The target was a death-on-curing family toxin from a type II toxin-antitoxin system of Gammaproteobacteria, and the sequence used may represent one domain of the protein. Its site of interest was a largely helical surface that mixed charged, polar and hydrophobic side chains.

Target sequence: MIDLDDLTHLTALEIRAIHDSILMGNPGLKGSRPDLSVDSLIGRIHTNLAYQPAASIAEVAALYAEVIARGHVFNDGNKRTALVCMLTFLDLNGYTLKADQNAVADQMVDLAEGKLGRQLFSTWLAPKLLSH

Starting sequence of the 82-residue minibinder: MTREEYAAAARALIAEIREIAENNDPDEEAAAMIKMLIDNLEEKAEEAEKESDSDEKAMEEYYEALRRVYMRFLKQILGLPN

Predicted starting complex, target first:
């Protein structure tokens, strides 16, 4: 049984490193680092968990995806960064997402646009998580 | 970690990634993704060589995060356990 209070979380520097790796692999806006602090993303995740405690690791993973995808910290690549951060978070805590890549991409678009809420997204995620 | 030490560490990581890839016989798609990781690291090393001085502790912390992320990507691409 996973202790939701003892999860390994990403640091701001890890989120930045993930974003940097994604941007180099795809066409995107060339530019300097965004003015907004990546620290604010981690802070928002922790604040949300404090006010709305998660019932499962899938709910925490969905929170990572939502906060980063909608956070507007990066000039480009927010959805892709959100997805990879969510997957990295899951992996650090002993889980792998087993799902069709196109289905995952569609879910991320809907989540980022507000058409899909994170609770429904977490419900979609949960049966697809494989423990290590 | 100075910017020169960071650039050297990034290039040492490239060498490590190449060695792991060679030992695991990646298919054409995996090899292309690994090349993208390597190209990205080379660009970061070049950027560090051109940048002005920065906080050495912050640079070391960023390098450690970068290494952790890139090694995880490599293992995922190759299907290796974490």
């Amino acid at each position: 049984m996973i202790d939701l209070d003892d999860l390994t979380h990403l640091t701001a520097l890890e989120i930045r490193a993930i974003h940097d790796s994604i941007l180099m692999g795809n066409p995107g806006l060339k530019g300097s680092r965004p003015d907004l602090s990546v620290d604010s993303l981690i802070g928002r995740i922790h604040t949300n968990l404090a006010y709305q405690p998660a019932a499962s690791i899938a709910e925490v993973a969905a929170l990572y995806a939502e906060v980063i995808a909608r956070g507007h910290v990066f000039n480009d690549g927010n959805k892709r960064t959100a997805l990879v951060c969510m997957l990295t978070f899951l992996d650090l805590n002993g889980y792998t997402l087993k799902a069709d890549q196109n289905a995952v991409a569609d879910q991320m678009v809907d989540l980022a646009e507000g058409k899909l809420g994170r609770q429904l997204f977490s419900t979609w995620l949960a049966p697809k998580l494989l423990s290590h | 970690m100075t910017r020169e030490e960071y650039a050297a560490a990034a290039r040492a990581l490239i060498a490590e990634i190449r060695e792991i890839a060679e030992n695991n016989d990646p298919d054409e798609e995996a090899a292309a993704m690994i090349k993208m990781l390597i190209d990205n690291l080379e660009e970061k090393a070049e950027e560090a060589e051109k940048e002005s001085d920065s906080d050495e502790k912050a640079m070391e912390e960023y390098y450690e995060a970068l290494r952790r992320v890139y090694m995880r990507f490599l293992k995922q691409i190759l299907g290796l356990p974490n």

All structures and effects described here came from computation, and none was measured in an experiment. Each trial applied one or more mutations to the running best, the most favorable design up to that point, and was judged against it.

Trial 1 introduced Met36→Asn in the binder's second helix and Phe73→Gln in its third. The starting design could not be placed reliably on the target, so neither original residue had a known partner. Basically, the pair pushed predicted binding upward, and the variant became the running best. It now had a defined position, with Gln73 hydrogen bonded to the target's Ser21 and Asn36 grazing the target's Met24. An amide can pair with a serine hydroxyl as a phenyl ring cannot, which may have helped, although the contributions of the two mutations could not be separated.

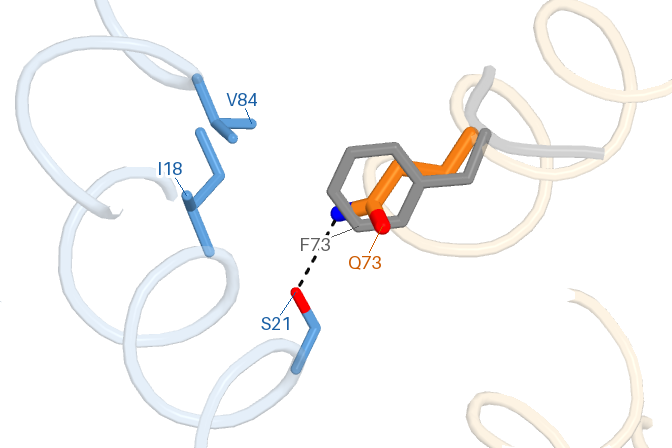
Phe73→Gln near target residues Ile18, Ser21 and Val84, with the old side chain in gray, the new one in orange and the target's residues in blue. Each close-up shows one of several predicted models, with close polar atoms joined by dashes; a bond that most other predictions lack is treated as absent in the text.

Trial 2 tested Tyr62→Leu in the third helix. The tyrosine had rested against the target's Arg16 and Ala17 and donated a hydrogen bond to its Asp20. Put simply, the mutation was predicted to make the binder stick less tightly, and it was discarded. The model no longer settled on a binding position. Leucine has neither the broad ring nor the hydroxyl, and this early interface probably depended on one or both.

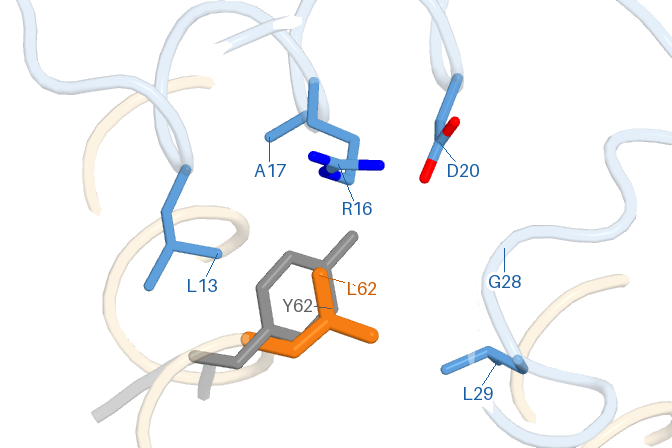
Tyr62→Leu, with target residues including Leu13, Arg16, Ala17 and Asp20.

Trial 3 combined Glu43→Asp with Gln73→Asn, shortening each side chain by a methylene group. Glu43, in the second helix, had only brushed the target's Met24 and Gly25, whereas Gln73 had supplied the hydrogen bond to Ser21. Modeling suggested that the binder lost affinity, so both mutations were dropped. Its placement became uncertain. Asn73 may have fallen short of the serine, and both replacements favor helices less than the originals, but neither was tested alone.

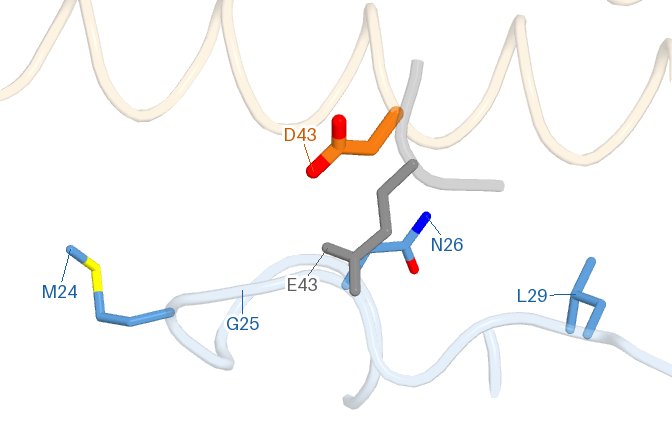
Glu43→Asp beside target residues Met24, Gly25, Asn26 and Leu29.

Trial 4 made the mutations Asn40→Phe, Tyr62→His and Gln76→Leu. Asn40, in the second helix, had hydrogen bonded to the backbone of the target's Ser21 and leaned on Met24. Tyr62 had contacted Arg16, Ala17 and Asp20, and Gln76, in the third helix, had lain just within reach of the target's Asp91. Together, the three pushed computed binding downward and were rejected. No dependable arrangement of the complex emerged. Crowding at position 40, a shorter reach at 62 and lost polarity at 76 were all possible causes.

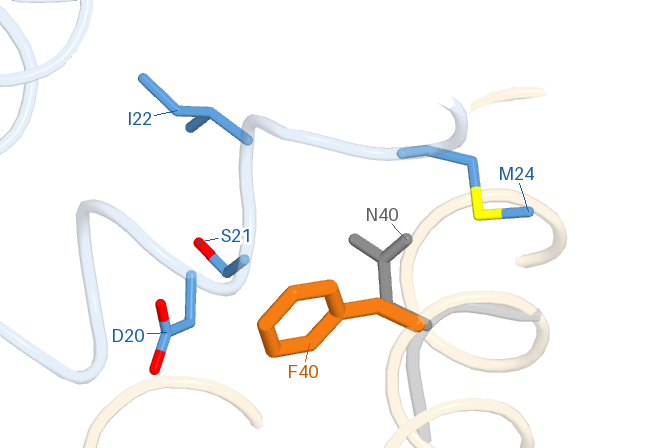
Asn40→Phe, laid onto the earlier design's pose, near target residues Asp20, Ser21, Ile22 and Met24.

Trial 5 tried Asn40→Ile alone, removing the amide that had bonded to the Ser21 backbone and lain against Met24. The binder was expected to stick about as tightly as before, and the running best kept its asparagine. Ile40 made close contact with both Ser21 and Met24. In this setting, the added nonpolar packing apparently just offset the lost hydrogen bond.

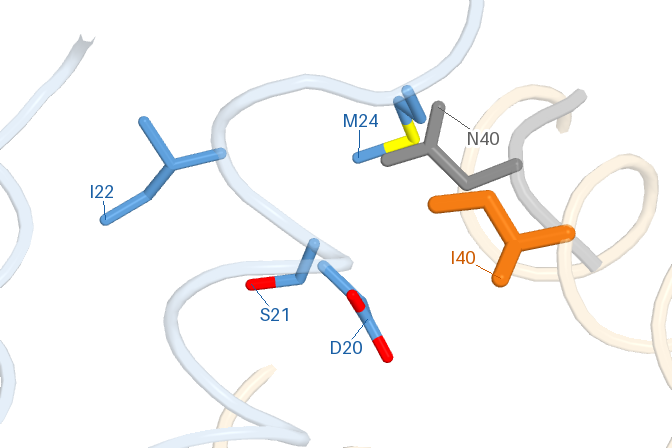
Asn40→Ile with target residues Asp20, Ser21, Ile22 and Met24.

Trial 6 brought together Asn40→Tyr, Leu66→Phe and Tyr70→His. Asn40 had its contacts with Ser21 and Met24, while in the third helix Leu66 had skimmed the target's Ala17 and Tyr70 had pressed against Ser21. Upon these mutations, the modeled binder lost affinity, and none was kept. The binding position was again unresolved. Both variants with an aromatic ring at position 40 had now fared poorly, which hinted at limited room there, though each carried other mutations that could have been responsible.

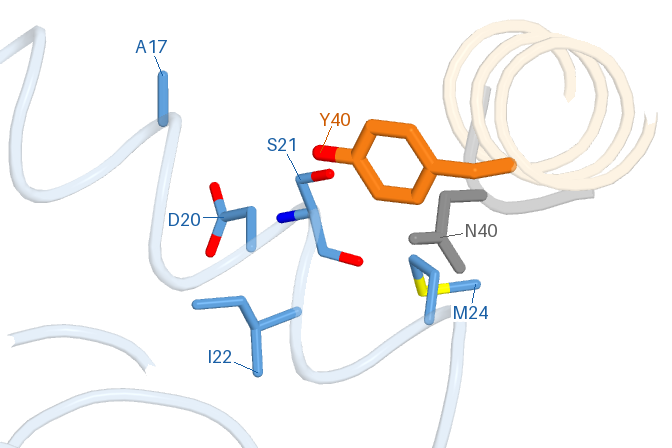
Asn40→Tyr among target residues Ala17, Asp20, Ser21, Ile22 and Met24.

Trial 7 examined Arg72→Gly in the third helix. The arginine had formed a salt bridge with the target's Asp91 and lain along its Leu92. In essence, the mutation lowered predicted binding, and it was set aside. The model could not locate the binder with any certainty. Glycine offers no side chain for packing and tends to destabilize helices, so the result did not show that the charge itself was needed.

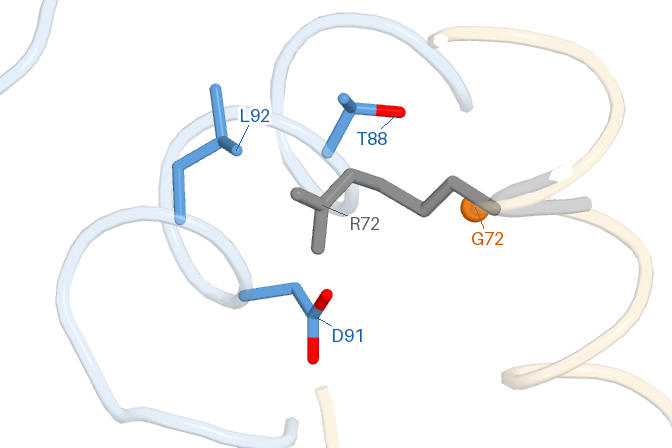
Arg72→Gly opposite target residues Thr88, Asp91 and Leu92.

Trial 8 tested Val69→Leu, also in the third helix, where valine had nestled against the target's Glu14, Ala17 and Ile18. Put simply, the binder was predicted to stick far less tightly, and Val69 was retained. The variant had no trustworthy position on the target. Leucine is only one carbon larger, but it branches farther from the backbone, and a snug fit at the middle of the interface probably could not accommodate that shape.

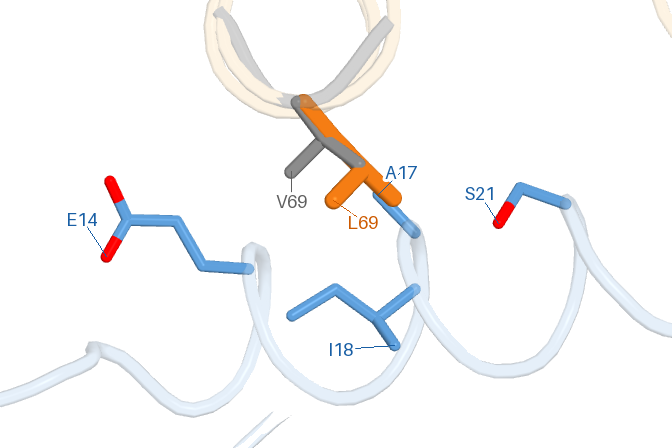
Val69→Leu, laid onto the earlier design's pose, with target residues Glu14, Ala17, Ile18 and Ser21.

Trial 9 introduced Tyr70→Gln, replacing the ring that had rested on the target's Ser21. Modeling suggested a loss of affinity, and the mutation was not carried forward. The complex could no longer be modeled with confidence. A flexible amide was likely a poor substitute for the broad, rigid surface that tyrosine laid against the target helix.

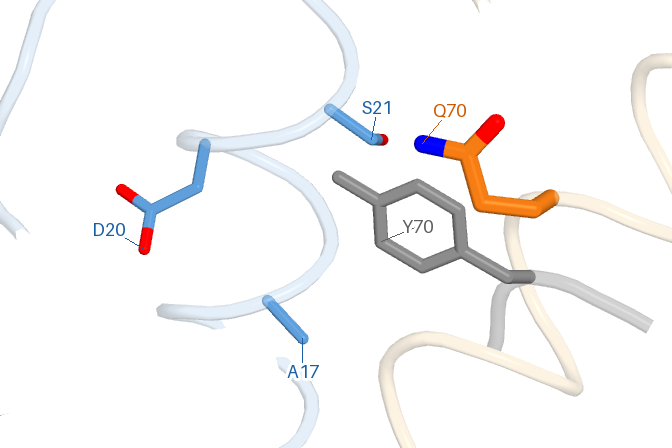
Tyr70→Gln near target residues Ala17, Asp20 and Ser21.

Trial 10 tried Lys44→Phe in the second helix, where lysine had formed a salt bridge with the target's Asp20. Basically, this moved computed binding downward, and the lysine stayed. The binder's location became doubtful. Phenylalanine cannot balance the charge of a carboxylate, so losing the ion pair was a plausible cause.

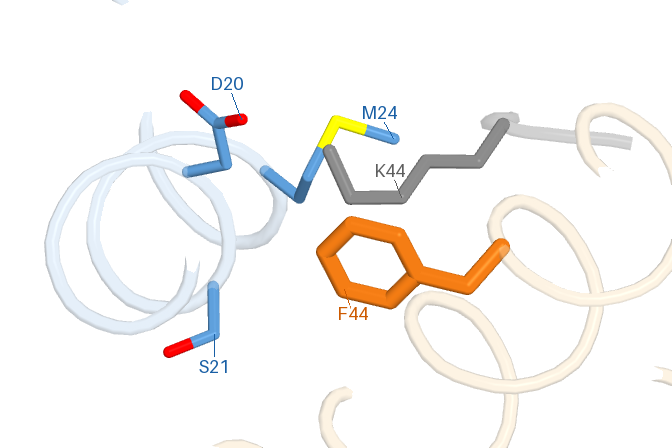
Lys44→Phe beside target residues Asp20, Ser21 and Met24.

Trial 11 made the single mutation Gln76→Arg. The glutamine had made only glancing contact with the target's Asp91. The new binder was predicted to stick much more tightly, and it became the running best. Arg76 lay against the target's Leu87, while elsewhere Asn36 settled onto Met24 and Tyr62 reached the target's Gly31. The long arginine side chain probably supplied packing beyond the reach of glutamine. Its charge may also have suited the neighborhood of Asp91, although it formed no salt bridge in this model.

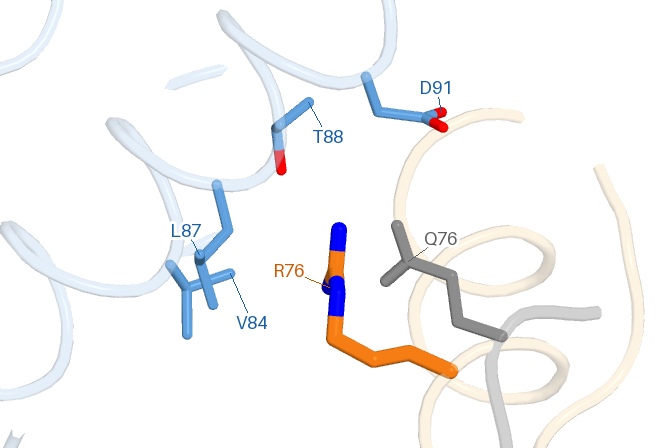
Gln76→Arg with target residues Val84, Leu87, Thr88 and Asp91.

Trial 12 tested Arg72→Val, removing the side chain that had paired with Asp91 and contacted Leu92. Modeling suggested that the binder gained affinity, and the variant took over as the running best. Val72 fitted against the target's Thr88 and Asp91, and Arg76 now formed the salt bridge to Asp91. The binder's Arg68 gained contact with Leu92, and Gln73 with the target's Val84. In exchange, Asn36 left Met24, and the binder's Asn82 lost a hydrogen bond to Asp91. Comparison with the glycine variant suggested that position 72 needed a side chain for packing, and that a compact one served well when another arginine could meet the aspartate.

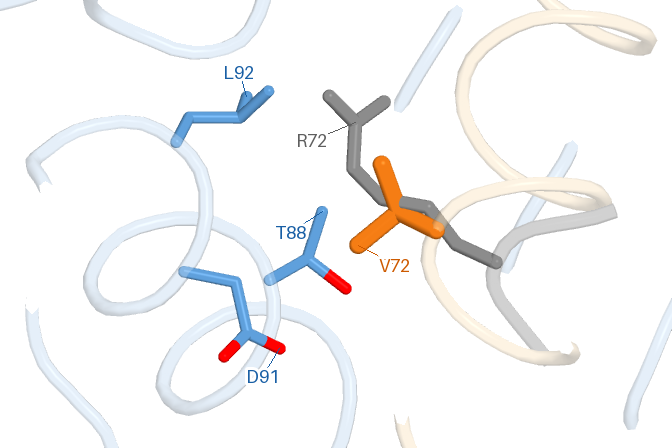
Arg72→Val opposite target residues Thr88, Asp91 and Leu92.

Trial 13 paired Asn36→Asp with Asn82→Lys. Asn36 had no persistent partner at this stage, and Asn82, at the binder's C-terminus, had lightly touched the target's Asp91 and His132. Overall, the pair left predicted binding essentially unmoved and was not adopted. Asp36 contacted Met24, Asn40 gained packing against Ser21, and Lys82 lay against Asp91 and His132, forming a salt bridge with the former. An ion pair from a mobile chain end may have been worth little, especially when Arg76 already engaged the same aspartate.

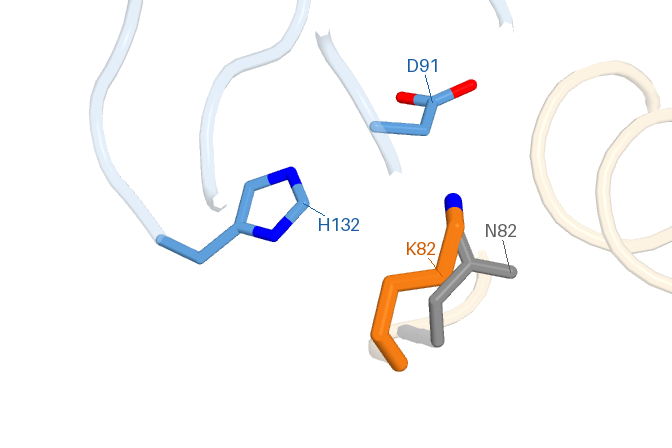
Asn82→Lys near target residues Asp91 and His132.

Trial 14 combined Glu43→Lys, Glu51→Gln and Leu66→Tyr. In the running best, Glu43 had formed a salt bridge with the target's Lys30, the loop residue Glu51 had made no lasting contact, and Leu66 had scarcely reached Ala17. The resulting binder was expected to stick more tightly, and all three mutations entered the running best. Neither Lys43 nor Gln51 engaged the target consistently, but Tyr66 covered Ala17 and hydrogen bonded to Asp20. Tyr62 gave up those same contacts and moved onto the target's Leu13. Val69 exchanged Ala17 for Thr88, and Asn40 gained contact with Asp20. The new tyrosine seemed the likeliest source of the gain, though this trial alone could not establish that.

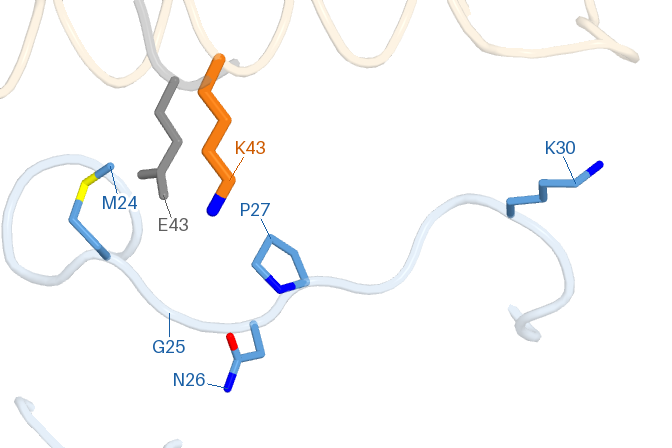
Glu43→Lys alongside target residues Met24, Gly25, Asn26, Pro27 and Lys30.

Trial 15 applied Lys44→Phe to this newer design, in which the lysine still formed its salt bridge with Asp20. Modeling indicated that the binder lost affinity, and the mutation was again rejected. This time the complex remained well defined, but Phe44 only grazed Asp20. The agreement between two backgrounds supported the inference that a positive charge was valuable here, even with Tyr66 bonded to the same carboxylate.

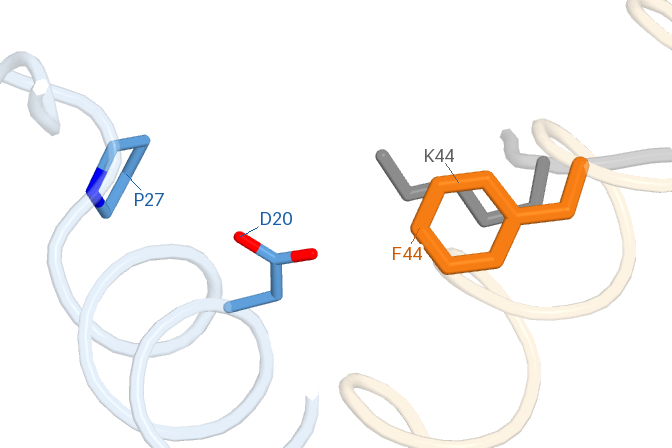
Lys44→Phe with target residues Asp20 and Pro27.

Trial 16 made the reversion Tyr66→Leu, removing the ring from Ala17 and the hydroxyl from Asp20 while leaving Lys43 and Gln51 in place. Basically, it pushed predicted binding downward, so Tyr66 remained. The binder shifted, and Leu66 made only marginal contact with Ala17. Tyr62 returned from Leu13 to Ala17 and Asp20, Val69 returned from Thr88 to Ala17, and Asn40 lost its packing against Asp20. This isolated a contribution from Tyr66, which appeared both to make useful contacts and to set how the neighboring residues met the target.

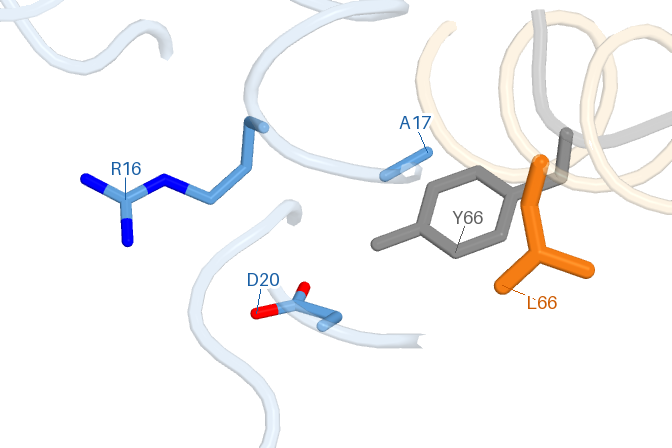
Tyr66→Leu near target residues Arg16, Ala17 and Asp20.

Trial 17 revisited Asn40→Ile. By now the asparagine was hydrogen bonded to the backbone of Asp20 and lay against Asp20 and Met24. Put simply, the mutation was predicted to make the binder stick more tightly, and it joined the running best. Ile40 packed against Asp20 and Ser21. The same substitution had been neutral in trial 5, so the intervening mutations had probably positioned the second helix where a branched nonpolar side chain fitted better. The contacts alone did not fully explain the difference.

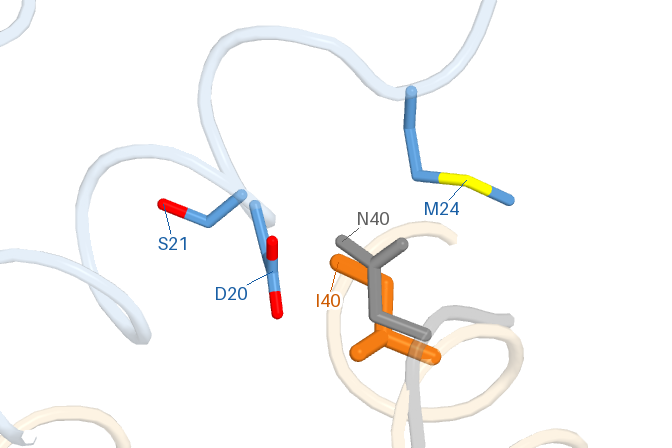
Asn40→Ile beside target residues Asp20, Ser21 and Met24.

Trial 18 introduced Arg68→Phe, Val69→Leu and Val72→Glu along the third helix. Arg68 had hydrogen bonded to the backbone of the target's His9, formed a salt bridge with Glu14 and contacted Leu92. Val69 had sat against Glu14, Ile18 and Thr88, and Val72 against Thr88, Asp91 and Leu92. Modeling suggested a large loss of affinity, and the set was discarded. No reliable binding position survived. Val69→Leu had already been very unfavorable alone, while Phe68 removed a partner for Glu14 and Glu72 would have brought a negative charge near Asp91. Any of these could have contributed.

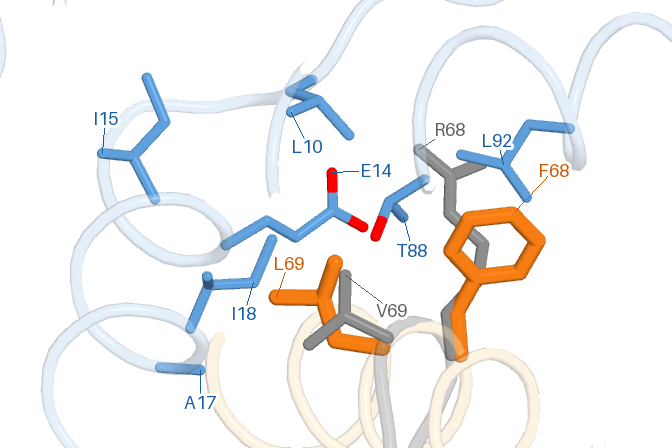
Val69→Leu and Arg68→Phe, laid onto the earlier design's pose, with target residues including Glu14, Ile18, Thr88 and Leu92.

Trial 19 combined Lys43→Leu, Tyr66→Phe and Tyr70→Ser. Lys43 had lacked a stable partner, and Tyr66 had lain against Ala17 and Asp20, hydrogen bonding to the latter. Tyr70 had covered Ala17 and Ser21 and bonded to the Ala17 backbone. Together, the mutations drove computed binding sharply downward and were rejected. Leu43 reached Met24, but Phe66 kept only the Ala17 contact and Ser70 had no consistent partner. Tyr62 moved back to Ala17 and Asp20, Arg68 lost its bond to His9, and Asn82 left Asp91. Losing both the hydroxyl at 66 and the ring at 70 probably outweighed the new packing, although their shares were unknown.

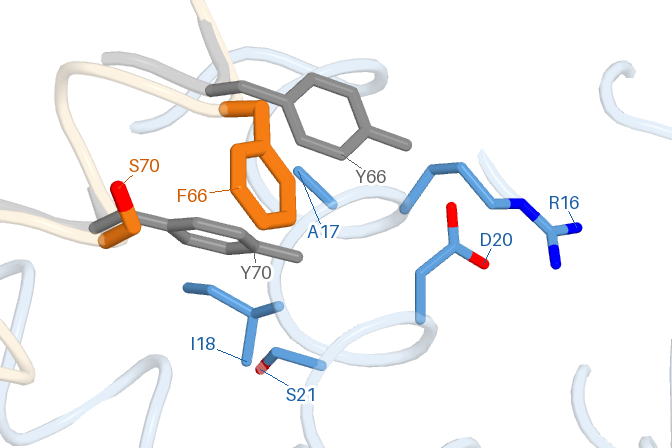
Tyr66→Phe and Tyr70→Ser with target residues Arg16, Ala17, Ile18, Asp20 and Ser21.

The best design overall was the one from trial 17. It carried Met36→Asn, Asn40→Ile, Glu43→Lys, Glu51→Gln, Leu66→Tyr, Arg72→Val, Phe73→Gln and Gln76→Arg. Its interface was modeled with confidence, and its predicted binding was far better than that of the starting design.

Final sequence: MTREEYAAAARALIAEIREIAENNDPDEEAAAMIKNLIDILEKKAEEAEKQSDSDEKAMEEYYEAYRRVYMVQLKRILGLPN

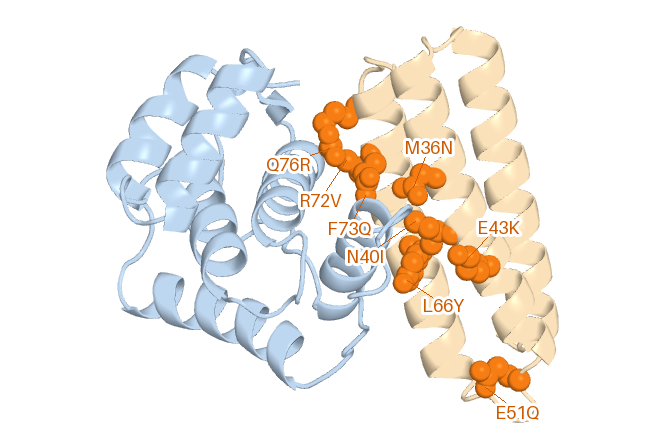
The whole final complex, with the target in pale blue, the binder in pale orange and the side chains that differ from the start as orange spheres.

For this target, the predictions favored a binder whose third helix carried most of the interface, with compact nonpolar residues at its center. Val69 fitted against the target's Glu14, Ile18 and Thr88, and Val72 against Thr88, Asp91 and Leu92, with the binder's Ala65 nearby on Leu13 and Glu14. Tyrosines were preferred alongside them: Tyr62 on Leu13, Tyr66 on Ala17 with its hydroxyl bonded to Asp20, and Tyr70 on Ala17 and Ser21. Gln73 offered an amide to Ser21 and packed against Val84. From the second helix, Ile40 added nonpolar contact with Asp20 and Ser21 once the rest of the interface was in place, and Asn36 met the Ser21 backbone and Met24.

Around this center, the favored design answered the target's acidic residues with long, positively charged side chains: Lys44 for Asp20, Arg68 for Glu14, and Arg76 for Asp91, with Arg76 also lying against Leu87. The predictions argued against leucine at binder positions 62, 66 or 69, glutamine at 70, glycine at 72 and phenylalanine at 44. Aromatic rings at 40 and a negative charge at 72 were also suspect, though they were tested only in combination with other mutations.